# Fitting a nanobody to the strands of a Geofilum protein

The CHU large protein from Geofilum rubicundum poses a problem of mixed chemistry. Along its strands, acidic and basic side chains lie beside hydrophobic ones, so a binder has to cover greasy surface while accommodating both kinds of charge. All structures and binding effects here are computed, with no experimental measurements behind them.

Target sequence: MGCEDTYTLNEVLKVEQGGEVVFPNAFTPNPEGPSGGRYEYGSPRNTVFYPSTQKGVVEYQLQIFTRWGEIIFESDDVEIGWDGYHNNTLAPQGVYIWRVRYKTADGQVRIKAGDVTLIR

Starting nanobody: QVQLVESGGGSVQAGGSLRLSCAASGKTDSIFTMGWFRQAPGKEREGVAALDTIFGSTYYADSVKGRFTVSLDNAKNTVYLQMNSLKPEDTALYYCAASERFLRRRSFDPSYYYWGQGTQVTVSA

This is the structural model for those sequences.
Amino acid sequence: MGCEDTYTLNEVLKVEQGGEVVFPNAFTPNPEGPSGGRYEYGSPRNTVFYPSTQKGVVEYQLQIFTRWGEIIFESDDVEIGWDGYHNNTLAPQGVYIWRVRYKTADGQVRIKAGDVTLIR
Amino acid sequence: QVQLVESGGGSVQAGGSLRLSCAASGKTDSIFTMGWFRQAPGKEREGVAALDTIFGSTYYADSVKGRFTVSLDNAKNTVYLQMNSLKPEDTALYYCAASERFLRRRSFDPSYYYWGQGTQVTVSA
């Protein structure tokens, strides 16, 4: 087990103790229309923004915002992410803000936030 | 555990103003929504105003938009409801509410986990 810095070791220890939710920093929506946001079996493409890693999650709330603070997507289901559409229209290419609240089986509540780039 | 204590209720004539306060204590670092609900006699409890404790965004019931303002003093863990241009239909028991959930777009989340005991507001014609 290699330790490159304190953050990396602490994050590994958290995953081992309770669970972890990790998101990608970019995705490319399907231009042919909304999918409803569930990852389709067998697809190699990153067309939906959802956790690339999730384990031990018992409560979950994801929100995605424009840079102006408007909520454009919400999900309480860790298996349903943002397909890049808002009101059946593909959202503009650019940077969006996400935040997530989740609870793991150990009862711990965690908050994360970050950016995601929608690439057309 | 989070405890909520409301104050500032009272009686006022129509057109008047009141300011409600709600002090939160206990384990408040996991509270991401605070707000106000109300219940008039014979009616269901309804959302009035809510505030996201991190981003400061707000949401109001249509019946109070433009008249009521919700705000938060983070240093005191206190949420306020400034009520202006009060009407007799605003008469109700007002409850402070707090949640571990994020404020939702355009809805009052019924899964508020902590409630105060309420403060009475009475508006006479």

Numbering is sequential along each chain, not by an antibody scheme. Residues belong to the nanobody unless labelled as the target's.

In the starting model, F32 in the CDR1 loop touches target I111. In CDR2, D52 forms a salt bridge with target R99, and F55 rests on target F65 and R99. CDR3 supplies the other contacts through residues 100 to 105. Each design is built on and compared with the baseline, the best design so far.

## CDR3 along the target's strands

Q: L103 hydrogen-bonds through the backbone to target Q63, while Y113 has no lasting contact. What do L103F and Y113Q do?

A: The design ranks lower. The hydrogen bond survives and Q113 finds no partner, so the contacts leave the drop unexplained.

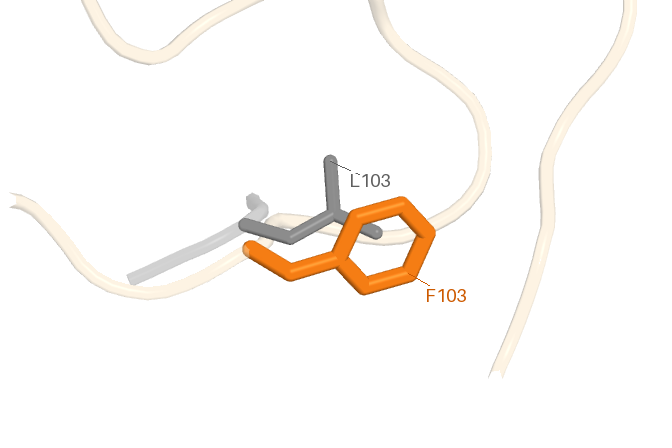
L103F, with the old side chain gray and the new one orange; target residues, blue in close-ups, are too distant to appear. These views use one predicted model apiece and draw its polar contacts as dashes; only those that persist from model to model count as bonds in the text.

Q: E100 has a backbone hydrogen bond to target R101, and the nanobody's own R101 sits near that like charge. How do E100D and R101I fare?

A: They are predicted to be tolerated, and the baseline stays. D100 adds a salt bridge to target R101, which I101 also touches. However, R105 loses its hydrogen bond to the backbone of target I71, perhaps offsetting the gains.

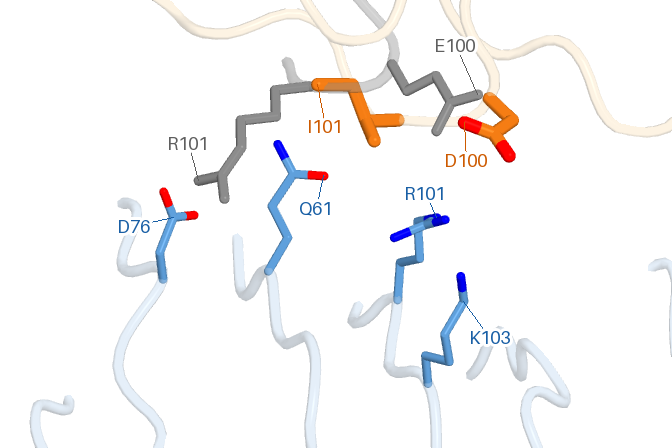
R101I and E100D beside target Q61, D76, R101 and K103.

Q: R105 pairs with target E70 and contacts target I71 and E74. What if R105D is combined with E100W, at the backbone link to target R101?

A: The modelled interaction gets weaker. W100 leans on target R101 without the hydrogen bond. D105 loses the salt bridge and puts a negative charge near target E74, which probably repels it.

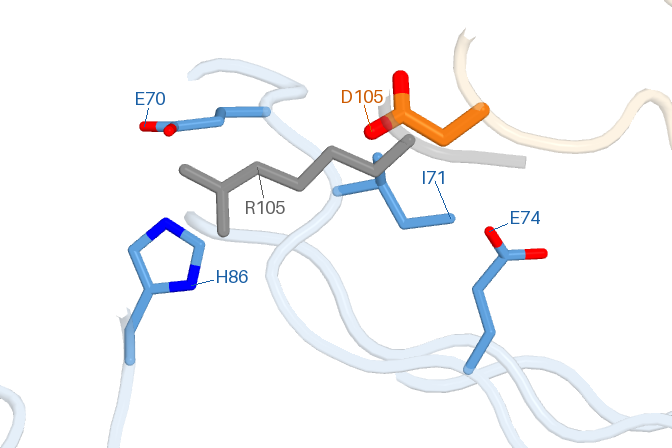
R105D among target E70, I71, E74 and H86.

Q: What about E100D, again at the link to target R101, with R106D at a position lacking steady contact?

A: This pair ranks higher and becomes the baseline. D100 keeps the hydrogen bond and forms the salt bridge, a plausible benefit, although D106 sits near the like charge of target E74. Neither mutation is tested alone, so the credit stays shared.

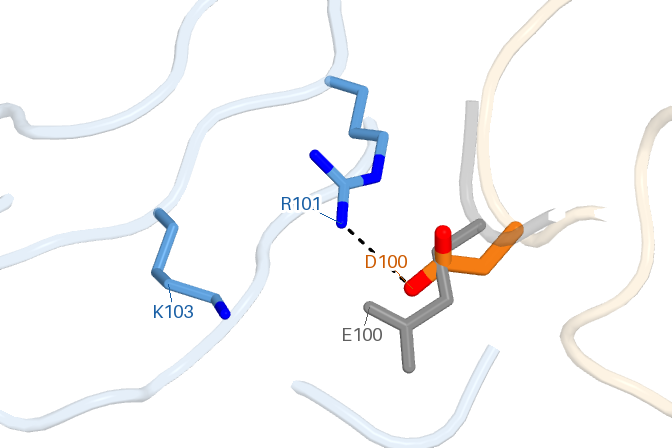
E100D with target R101 and K103.

Q: F102 nestles among target Q61, Q63, R99, V100, R101 and I111, while D100 pairs with target R101. What follows from D100A and F102W?

A: They are predicted to be very damaging. W102 touches the same residues, but A100 cannot form the salt bridge. That loss, a poorer fit for the larger ring, or both may be responsible.

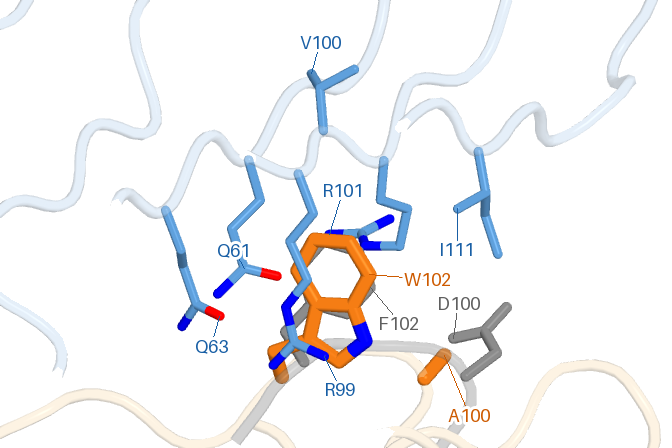
F102W and D100A with target Q61, Q63, R99, R101 and I111.

Q: D100N alters the partner of target R101, and R105S shortens the residue lying against target I71. How does this design compare?

A: It is inferior by the score. S105 hydrogen-bonds to target E74, which apparently cannot make up for losing both the target I71 contacts and the salt bridge at position 100.

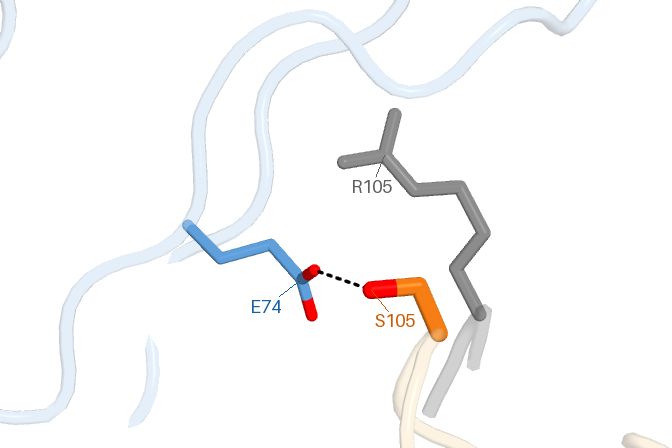
R105S near target E74, with the old binder laid onto the new pose.

Q: In the baseline, the nanobody's R101 pairs with target E59 but also presses against target R101. S57 in CDR2 has no steady contact. What do S57G and R101W bring?

A: The modelled interaction gets stronger, and both mutations are kept. W101 lies across target E59, Q61 and R101, while G57 stays unengaged. A broad, neutral ring plausibly covers this mixed patch without charge repulsion.

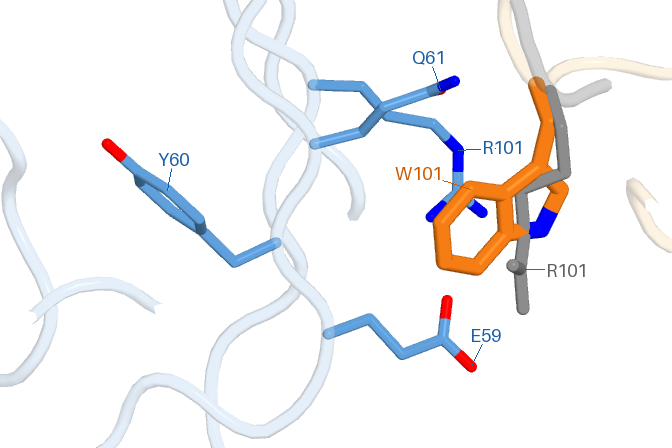
R101W against target E59, Y60, Q61 and R101.

Q: F102 occupies the patch around target V100, and R105 contacts target I71, I72 and E74. What happens with F102E and R105G?

A: The design ranks far lower, and the nanobody cannot be placed reliably on the target. Exchanging a well-packed ring for a charge while removing a long side chain may undo two anchors at once.

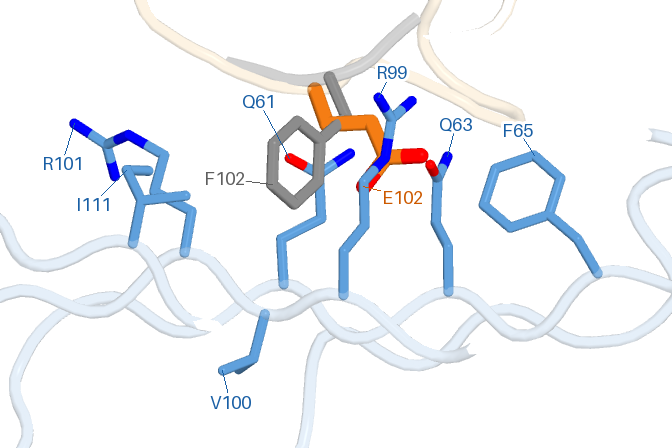
F102E laid onto the earlier design's pose, near target Q61, Q63, F65, R99 and I111.

Q: At those same two contact sites, how do F102M and R105S perform?

A: They are expected to hurt. M102 reaches the same neighbours, and S105 still touches target I71 and E74 but loses the bond to the backbone of target I72. Flexible methionine may also fit less snugly than a flat ring.

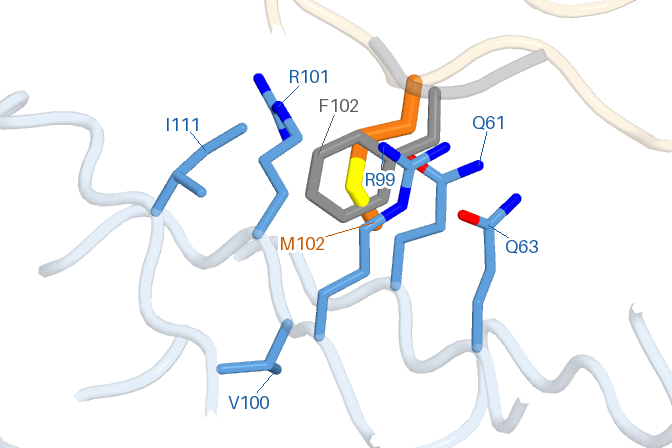
F102M among target Q61, Q63, R99, V100, R101 and I111.

Q: L103 holds the backbone link to target Q63, and R105 lies along target I71. What is the effect of L103I with R105Y?

A: The modelled interaction gets much weaker. Neither new residue keeps a stable contact, suggesting that this stretch of CDR3 no longer seats properly.

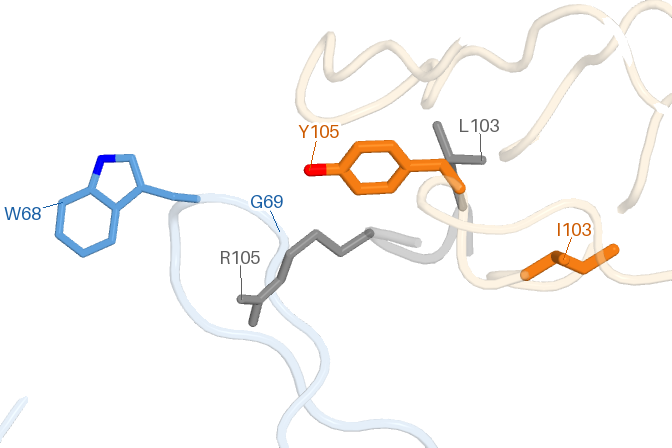
R105Y and L103I near target W68 and G69, with the old binder laid onto the new pose.

Q: What if D100N and L103F come together, changing the residues bonded to target R101 and Q63?

A: The result is far inferior by the score. F103 retains its backbone bond, but N100 only grazes target R101, and R105 loses its bond to target I72. Losing the charge pair probably contributes.

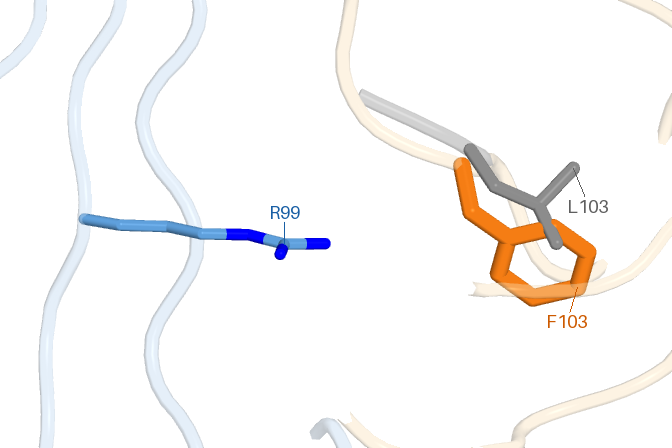
L103F with target R99.

## CDR1, CDR2 and the neighbouring CDR3 contacts

Q: F55 rests on target F65 and R99, and W101 covers target E59, Q61 and R101. Where do F55E and W101Q rank?

A: They rank lower. E55 keeps the same neighbours, whereas Q101 merely brushes target Q61 and R101. The loss of aromatic surface is a likely cost.

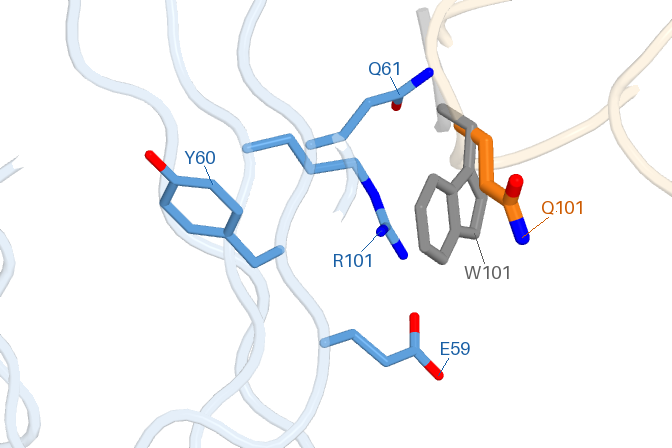
W101Q beside target E59, Y60, Q61 and R101.

Q: F32 touches target I111, and I54 in CDR2 hardly reaches target R99. What do F32W and I54W change?

A: The pair is predicted to be advantageous and joins the baseline. W32 stays on target I111, while W54 spreads over target R99, I111 and A113. The larger rings probably bury more hydrophobic surface, though their contributions cannot be separated.

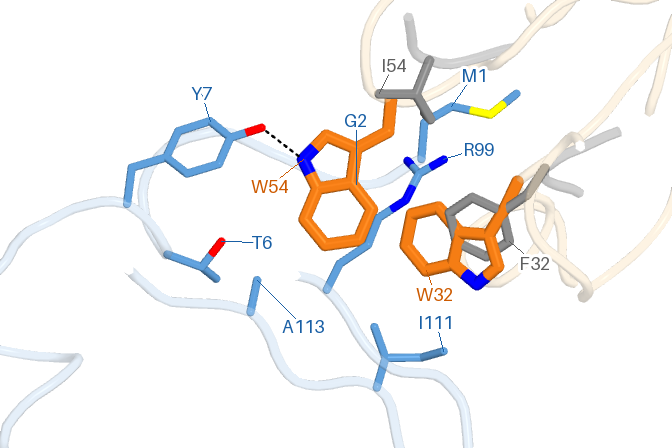
I54W and F32W with target residues including Y7, R99, I111 and A113.

Q: T28 in CDR1 has no regular partner, while F102 contacts the patch containing target V100 and I111. How do T28S and F102Y fare?

A: The modelled interaction weakens. S28 remains unengaged, and Y102 gains a hydrogen bond to the backbone of target V100 but loses contact with target I111. Accommodating the hydroxyl may shift the ring.

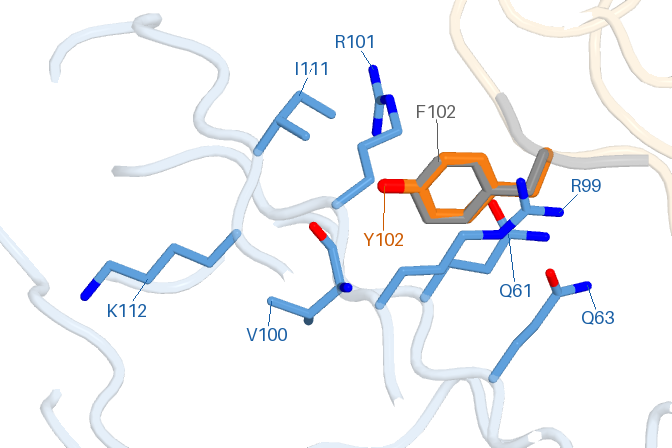
F102Y near target Q61, Q63, V100, I111 and K112.

Q: T53 makes no steady contact, and W54 spans target R99, I111 and A113. What comes of T53F with W54T?

A: This design ranks far lower. T54 hydrogen-bonds to target R99 but gives up the broad packing, and F53 finds no partner. A ring one position over seems to be no substitute.

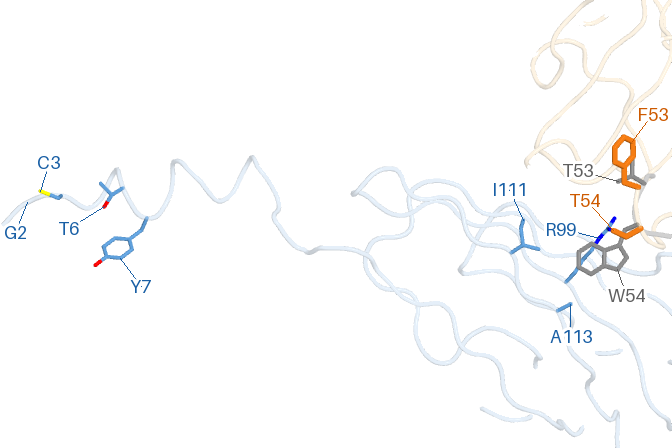
W54T and T53F with target residues including Y7, R99, I111 and A113.

Q: F102 reaches target I111, and R105 now bonds to the backbones of target I71 and I72. What about F102M with R105L?

A: They are expected to hurt badly. M102 loses target I111, and L105 still touches target I71 but cannot supply arginine's side-chain hydrogen bonds. Both losses may matter.

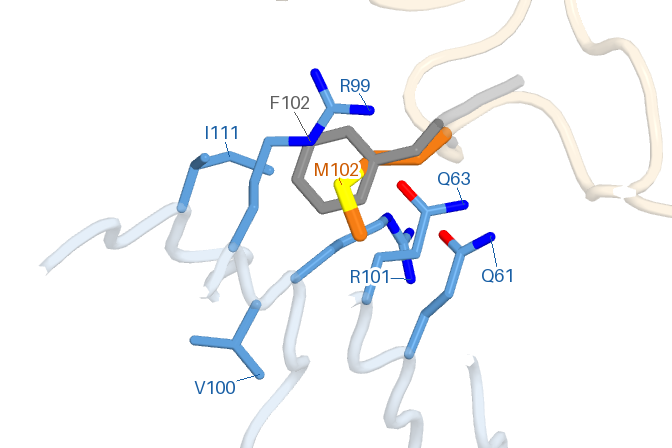
F102M with target Q61, Q63, R99, V100, R101 and I111.

Q: T53P changes a residue without steady contacts, and F102W enlarges the ring on target V100 and its neighbours. What results?

A: The pair is predicted to be strongly damaging. W102 loses target V100, W54 loses target I111, and F55 trades target R99 for target G69. Proline may reshape CDR2, and tryptophan may be too bulky at position 102.

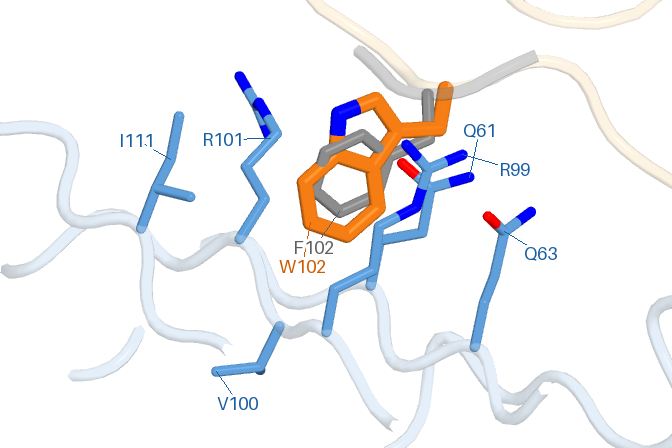
F102W among target Q61, Q63, R99, V100, R101 and I111.

## The whole interface

The best design carries F32W, I54W, S57G, E100D, R101W and R106D. It ranks far higher than the start, and its interface is predicted with confidence.

Final nanobody: QVQLVESGGGSVQAGGSLRLSCAASGKTDSIWTMGWFRQAPGKEREGVAALDTWFGGTYYADSVKGRFTVSLDNAKNTVYLQMNSLKPEDTALYYCAASDWFLRRDSFDPSYYYWGQGTQVTVSA

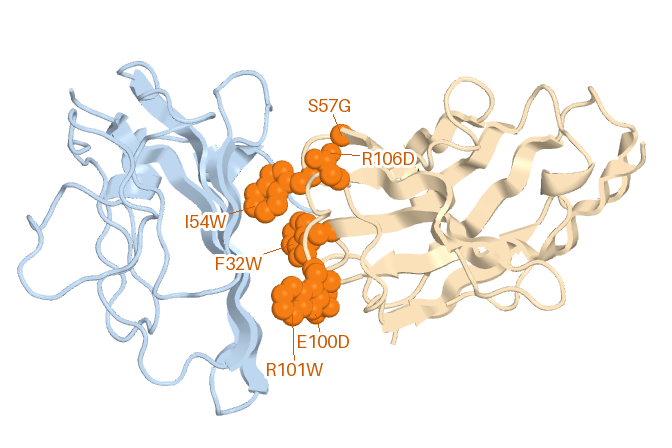
The final complex, with the target pale blue, the nanobody pale orange and side chains that differ from the start as orange spheres.

Because the mutations come in pairs, preferences at single positions are inferences. The predictions favor broad aromatic coverage: phenylalanine at 102, tryptophan at 101 across target E59, Q61 and R101, and W32, W54 and F55 over the surface around target I111, R99 and F65.

Around those rings, they favor aspartate at 100 facing target R101, leucine at 103, and arginine at 105 reaching the target's backbone. Salt bridges from D52 to target R99 and from R104 to target D76 also appear in the final model, though neither position is varied. The predictions argue against neutralizing position 100, trading the contacting rings for small or polar side chains, and replacing F102, L103 or R105, even where the substitute looks chemically similar.